# Designing a minibinder against a CarD-like protein

The surface covered by this binder took in the start of a helix, several strands and the loops beside them, mixing hydrophobic side chains, charged ones and exposed backbone. It belonged to a CarD-like/TRCF RNAP-interacting domain-containing protein from Bacillota.

The target's sequence was: MNKPSKSKEEKKDAPQFPTYKGKPLVRCGDVIYYGSMRDKYVIKLEIKSKKRVLDMDVADKVTIQLMYTDPDIRSRKQIVKSSIKDGLYLAMDIADAWLERALAE

The starting binder, a helical protein of 64 residues, was: SEEERKREIRIYFREAIFYIKIAKPYAKGKDPEFVKKADRTIKKLKEMRDEILKDPEKIKKFLQ

Predicted structure:
Amino acid sequence: MNKPSKSKEEKKDAPQFPTYKGKPLVRCGDVIYYGSMRDKYVIKLEIKSKKRVLDMDVADKVTIQLMYTDPDIRSRKQIVKSSIKDGLYLAMDIADAWLERALAE
Amino acid sequence: SEEERKREIRIYFREAIFYIKIAKPYAKGKDPEFVKKADRTIKKLKEMRDEILKDPEKIKKFLQ
Repeated sequence: MNKPSKSKEEKKDAPQFPTYKGKPLVRCGDVIYYGSMRDKYVIKLEIKSKKRVLDMDVADKVTIQLMYTDPDIRSRKQIVKSSIKDGLYLAMDIADAWLERALAE
Repeated sequence: SEEERKREIRIYFREAIFYIKIAKPYAKGKDPEFVKKADRTIKKLKEMRDEILKDPEKIKKFLQ
């Protein structure tokens, strides 16, 4: 048996996916998904440009997309709304507001 | 105004700091140079922000 029951005993010891404001935040390269695929909607963010601040590159232009999670919806119809913002913090703040509103309705 | 400039300065530093904090867990093992720099850079950004906000001339000149 290769599935030990240790995961039940380690529910807080196992690595947790990063969260933001109580929702999953998953990043792959310059693409960020915010929210749960088990909900009706999810947010997709994409870092479109970066700027140099001290010794590091940080996000500059960031697109936000509110999307349906239903796999049966065709990809170009999955986007409910979209915007572009200056900075990831601002983009995340707006993304959270969009997602909260969409999930409450 | 000076209060408007302070708000812009706080936003600029908040954006940079937030990006670094959120990126750090995902850069682990993929960009070790970014991970090494992350905590040092956040500290420098906070110090720089605080230094600028104390000085009306630096506030006025920021991003000009």

Each variant was built on the best design so far, which I'll call the reference. Every structure and every shift in binding came from computation, not measurement.

1. We began with Arg14 to Phe and Glu15 to Ile, in the binder's first helix. Predicted binding was far weaker than for the reference. Arg14 had rested on the target's Tyr89, while Glu15 had hydrogen-bonded to the backbone of target Leu88, Tyr89 and Leu90. Isoleucine's side chain cannot make such bonds, a plausible cost, but the variant could not be placed reliably.

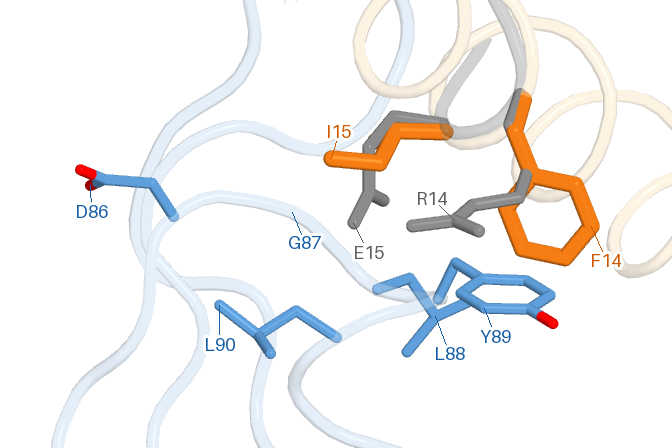
Glu15 to Ile and Arg14 to Phe are overlaid on the earlier pose by target residues Asp86 through Leu90, with old side chains gray, new ones orange and the target blue. These views use one predicted model apiece and draw its polar contacts as dashes; some don't hold up in repeat predictions, and the text doesn't count them.

2. With Glu15 to Asp, plus Phe34 to Lys and Ala38 to Val in the second helix, the binder was expected to bind less strongly. No dependable complex emerged. The shorter aspartate may have fallen short of the target's backbone, or lysine may have been a poor substitute for the ring against target Met56.

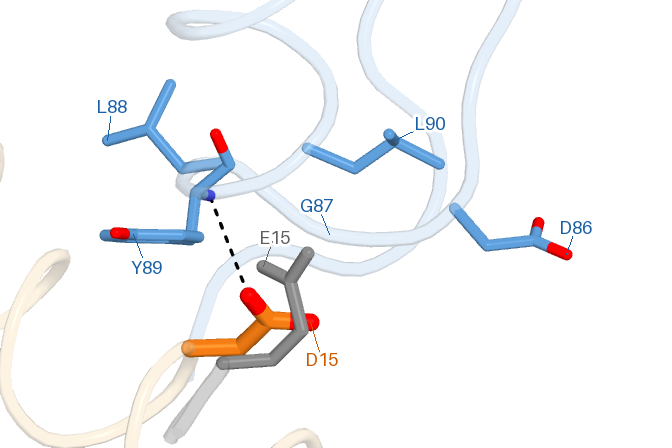
Glu15 to Asp is shown with target residues Asp86 through Leu90.

3. Arg14 to Lys with Leu45 to Val was a probable large impairment. The original residues had touched the target's Tyr89 and Leu54, respectively. Both changes preserved chemical character while shortening the reach, which perhaps mattered, though the variant's position was too uncertain to tell.

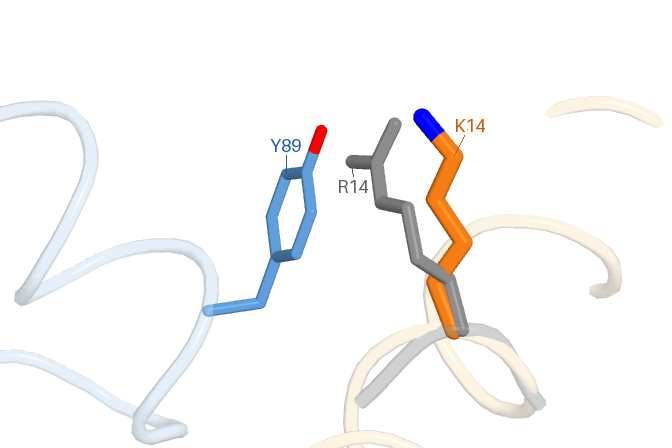
Arg14 to Lys is overlaid on the earlier pose beside target Tyr89.

4. When Tyr12 to Lys, Glu15 to Ser and Tyr26 to Phe went into the first helix, predicted affinity fell sharply. Tyr12 had leaned on target Val53, and both Glu15 and Tyr26 had hydrogen-bonded to the target's backbone. With three changes and no trustworthy structure, the cause stayed open.

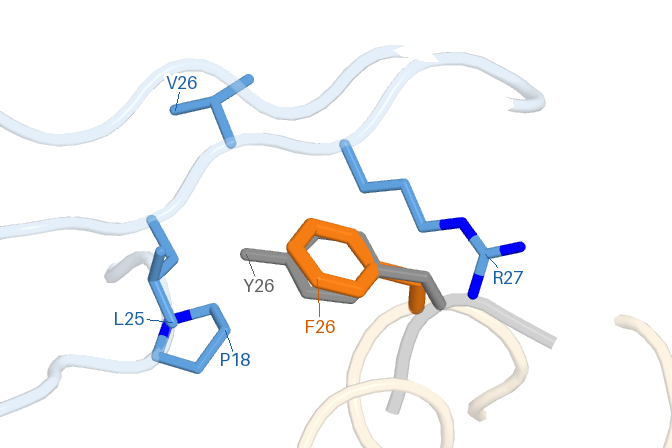
Tyr26 to Phe appears with target Pro18, Leu25, Val26 and Arg27.

5. For Tyr19 to Phe with Phe34 to Ile, computed binding seemed weaker than for the reference. Tyr19 had nestled among the target's Ile47, Val58, Ala59 and Leu88 and hydrogen-bonded to its Arg27. The missing hydroxyl or altered packing on target Met56 might have been responsible, but no reliable arrangement was found.

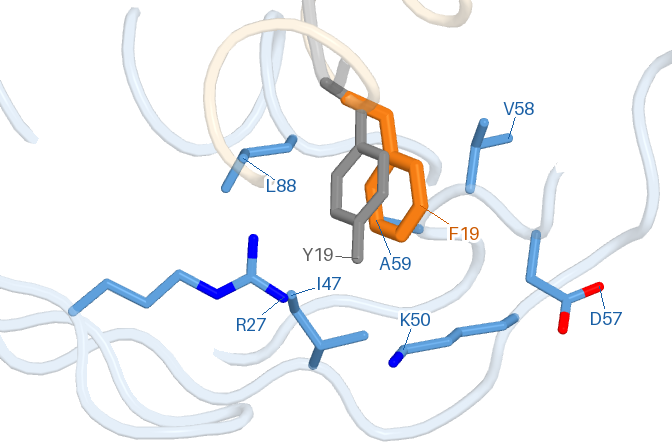
Tyr19 to Phe is overlaid on the earlier pose near target Arg27, Ile47, Val58 and Leu88.

6. Given Arg5 to Leu, Glu15 to Asn and Tyr26 to Phe, the binder was predicted to bind more strongly. Asn15 hydrogen-bonded to the backbone of target Asp86, Tyr89 and Leu90. An amide both donates and accepts hydrogen bonds, which may have suited the start of that helix. Phe26 gave up the bond to target Leu25 but stayed against Pro18, Val26 and Arg27 there, and Leu5 made no lasting contact. No change could be credited alone, and all three entered the reference.

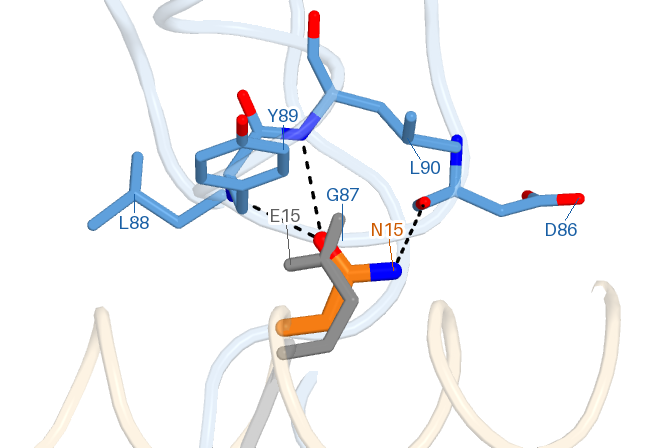
Glu15 to Asn is drawn against target residues Asp86 through Leu90.

7. Tyr19 to Ser, Ala38 to Ile and Thr41 to Glu amounted to a large predicted setback. The bound arrangement was uncertain. Serine presumably left the tyrosine's hydrophobic site unfilled, while the other changes brought bulk and charge to positions facing the target's Leu54 and Met56.

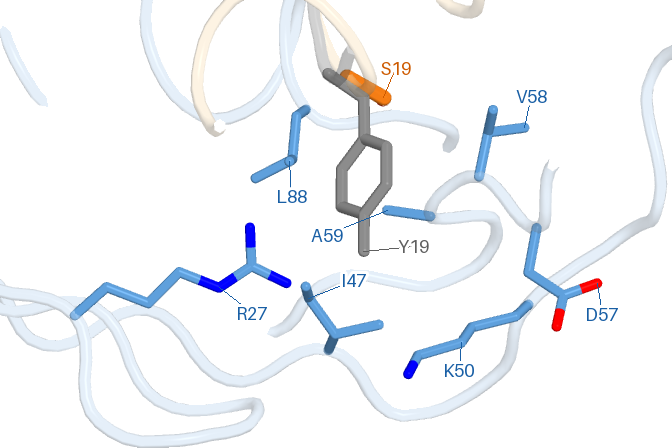
Tyr19 to Ser is shown among target Arg27, Ile47, Val58, Ala59 and Leu88.

8. When Ala16 to Asp and Phe62 to Tyr were introduced, modelled affinity rose. Ala16 had touched target Val53; aspartate kept that contact, reached the target's Val58 and formed a salt bridge with its Lys51. Meanwhile, binder Lys37 lost both a close approach to the like-charged target Arg52 and a backbone bond to target Asp55. Tyr62, in the third helix, had no steady contact, so the salt bridge was an appealing but unproven explanation. Both changes were carried forward.

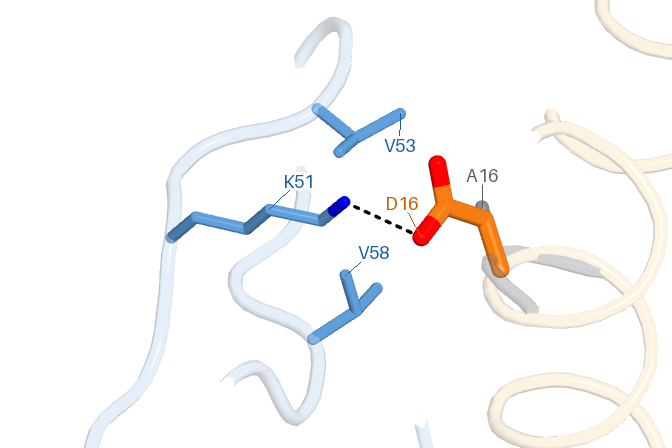
Ala16 to Asp appears beside target Lys51, Val53 and Val58.

9. For Tyr19 to Asp with Ala38 to Tyr, predicted binding strength was far below the reference's. Asp19 gained a backbone bond to target Ala59 but lost the target's Arg27 and Ile47. Tyr38 stayed on target Met56, while binder Phe34 came off it. A charge in a largely hydrophobic site, or crowding around the methionine, could have explained the drop.

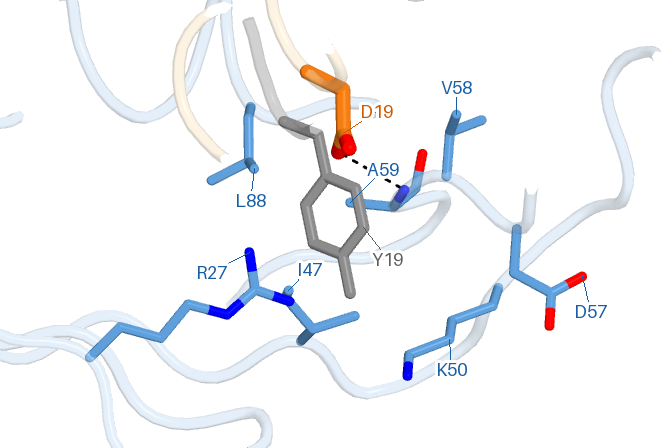
Tyr19 to Asp is drawn with target Arg27, Ile47, Val58, Ala59 and Leu88.

10. With Ile9 to Val, Tyr12 to Lys and Asn15 to Ser, the binder was expected to bind much less strongly. Positions 9 and 12 had little or no target contact before or after. Ser15 kept backbone bonds to target Leu88 and Tyr89 but lost those to Asp86 and Leu90, suggesting that a small hydroxyl could not span the site.

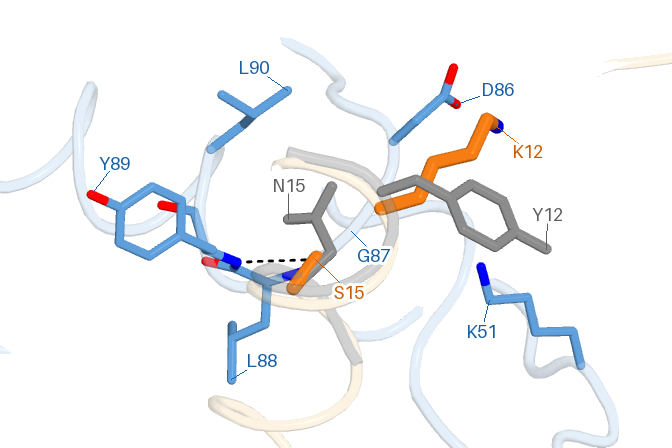
Asn15 to Ser and Tyr12 to Lys are shown with target Lys51 and Asp86 through Leu90.

11. Phe18 to Tyr, on its own, was a probable large impairment. Both rings lay against the target's Tyr20, Leu88, Tyr89 and Met92, so the contacts offered no explanation. Perhaps the added hydroxyl was buried without a partner.

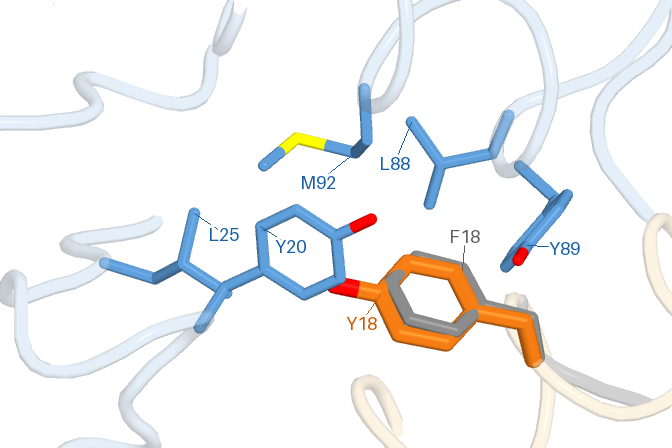
Phe18 to Tyr appears among target Tyr20, Leu25, Leu88, Tyr89 and Met92.

12. When Pro25 to Met went in, late in the first helix, predicted affinity rose greatly, and this became the reference. Either residue touched target Pro18. Binder Tyr19 actually lost its hydrogen bond to target Arg27, and binder Ile22 its contact with target Leu25, so the contacts did not account for the gain. Replacing proline may have steadied the helix, or methionine may have fitted more snugly.

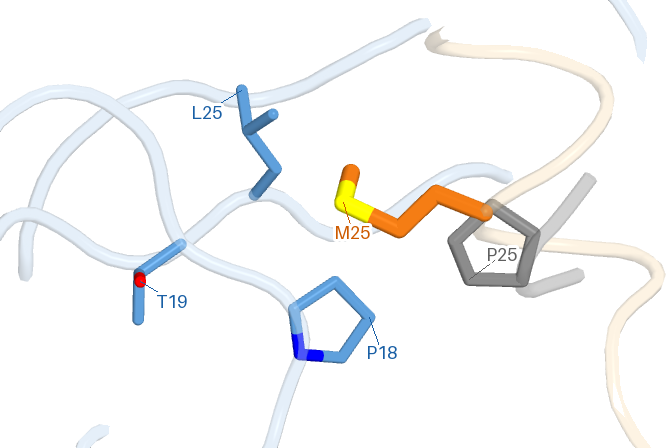
Pro25 to Met is shown near target Pro18, Thr19 and Leu25.

13. For Glu2 to Leu with Lys44 to Glu, computed binding seemed about level with the reference, and neither change was kept. Position 2 made no steady contact. Either residue at 44 lay on target Leu54, suggesting that its carbon chain mattered more than its charge.

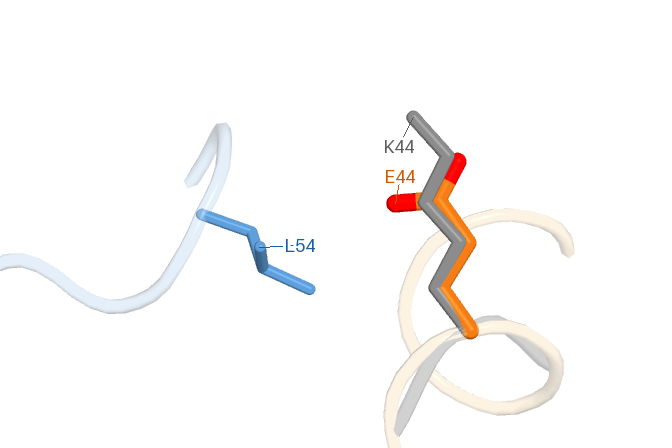
Lys44 to Glu is drawn beside target Leu54.

14. With Phe26 to Gln alone, the binder was predicted to bind less strongly. The ring had covered the target's Pro18, Leu25, Val26 and Arg27; glutamine touched only Arg27. Binder Tyr19 regained its bond to that arginine, but binder Ile11, Asn15 and Ile22 each lost a contact. This patch apparently preferred a broad aromatic face.

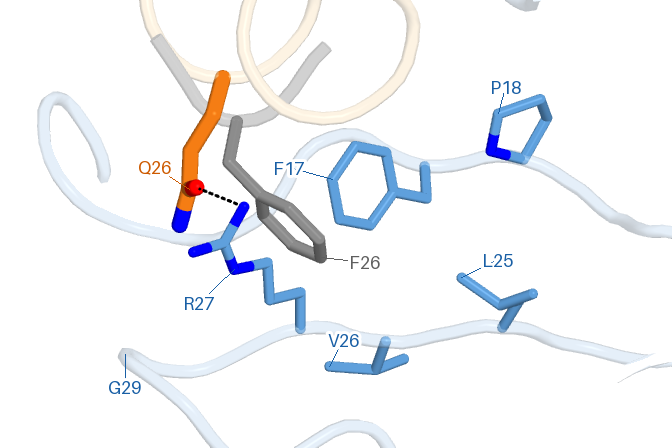
Phe26 to Gln appears with target Pro18, Leu25, Val26 and Arg27.

15. Asn15 to Gln, Ile20 to Phe and Lys37 to Ser brought a large predicted loss. The longer amide dropped the backbone bond to target Leu88, Phe20 stayed on target Met56 and Val58, and Ser37 no longer reached target Asp55. Binder Tyr19 also came away from target Ile47. The larger side chains may have disturbed the fit, though their effects could not be separated.

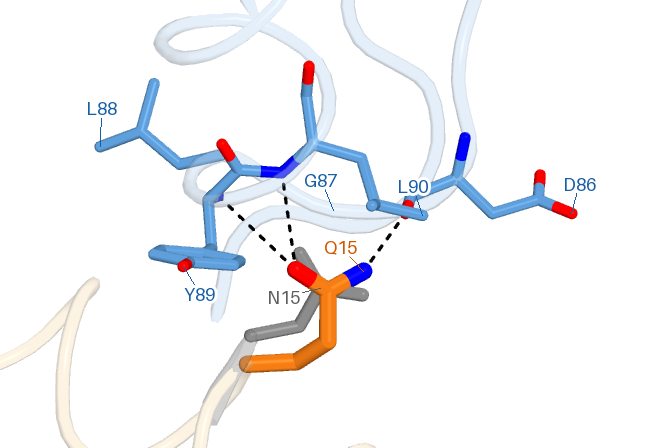
Asn15 to Gln is shown against target residues Asp86 through Leu90.

16. When Arg14 to Asp, Lys37 to Phe and Lys44 to Arg were put in, modelled affinity fell steeply. Arg14 had both rested on and hydrogen-bonded to target Tyr89, which aspartate only grazed. Binder Asn15 lost its bond to target Leu88, and binder Asp16 left target Val53 and Val58. Positions 37 and 44 kept their partners, so suspicion fell on position 14, without proof.

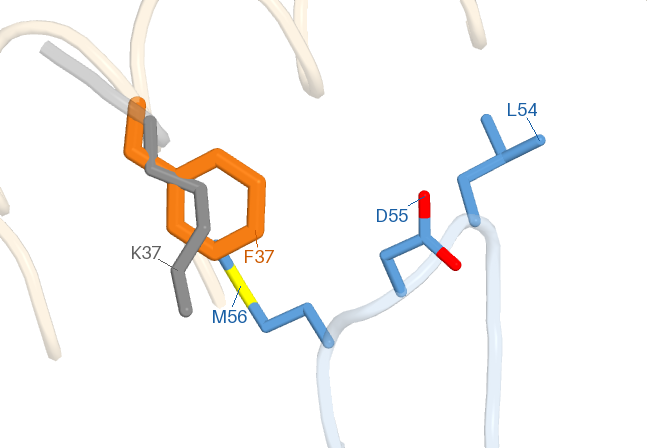
Lys37 to Phe is drawn with target Leu54, Asp55 and Met56.

The best design overall was variant 12, which carried Arg5 to Leu, Glu15 to Asn, Ala16 to Asp, Pro25 to Met, Tyr26 to Phe and Phe62 to Tyr. It was predicted to bind far better than the starting binder, with a confidently modelled interface.

Its sequence was: SEEELKREIRIYFRNDIFYIKIAKMFAKGKDPEFVKKADRTIKKLKEMRDEILKDPEKIKKYLQ

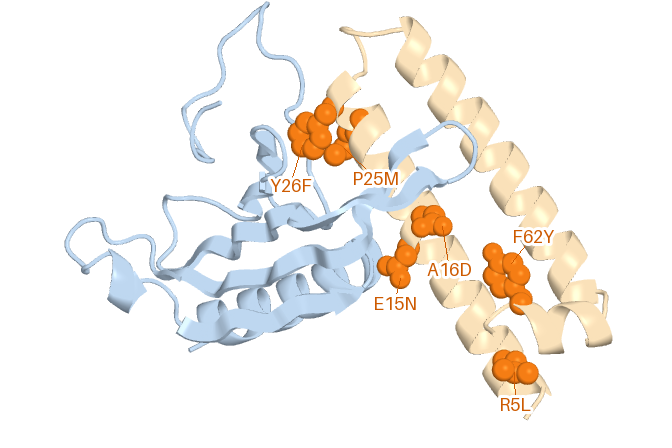
The whole final complex shows the target in pale blue and the binder in pale orange, with side chains that differ from the start as orange spheres.

So what did this target want? The predictions favored an interface carried mainly by the binder's first helix: asparagine at 15 for the target's exposed backbone, aromatic rings at 18, 19 and 26, and methionine over proline at 25. They also appeared to favor arginine at 14 against target Tyr89 and aspartate at 16 opposite target Lys51, with the second helix laying largely nonpolar surface over target Leu54 and Met56.

The clearest things to avoid, each tested alone, were tyrosine at 18 and glutamine at 26. Variants with shorter residues at 14, serine or glutamine at 15, or any tested replacement for Tyr19 were also predicted to bind worse, although other changes always came with them.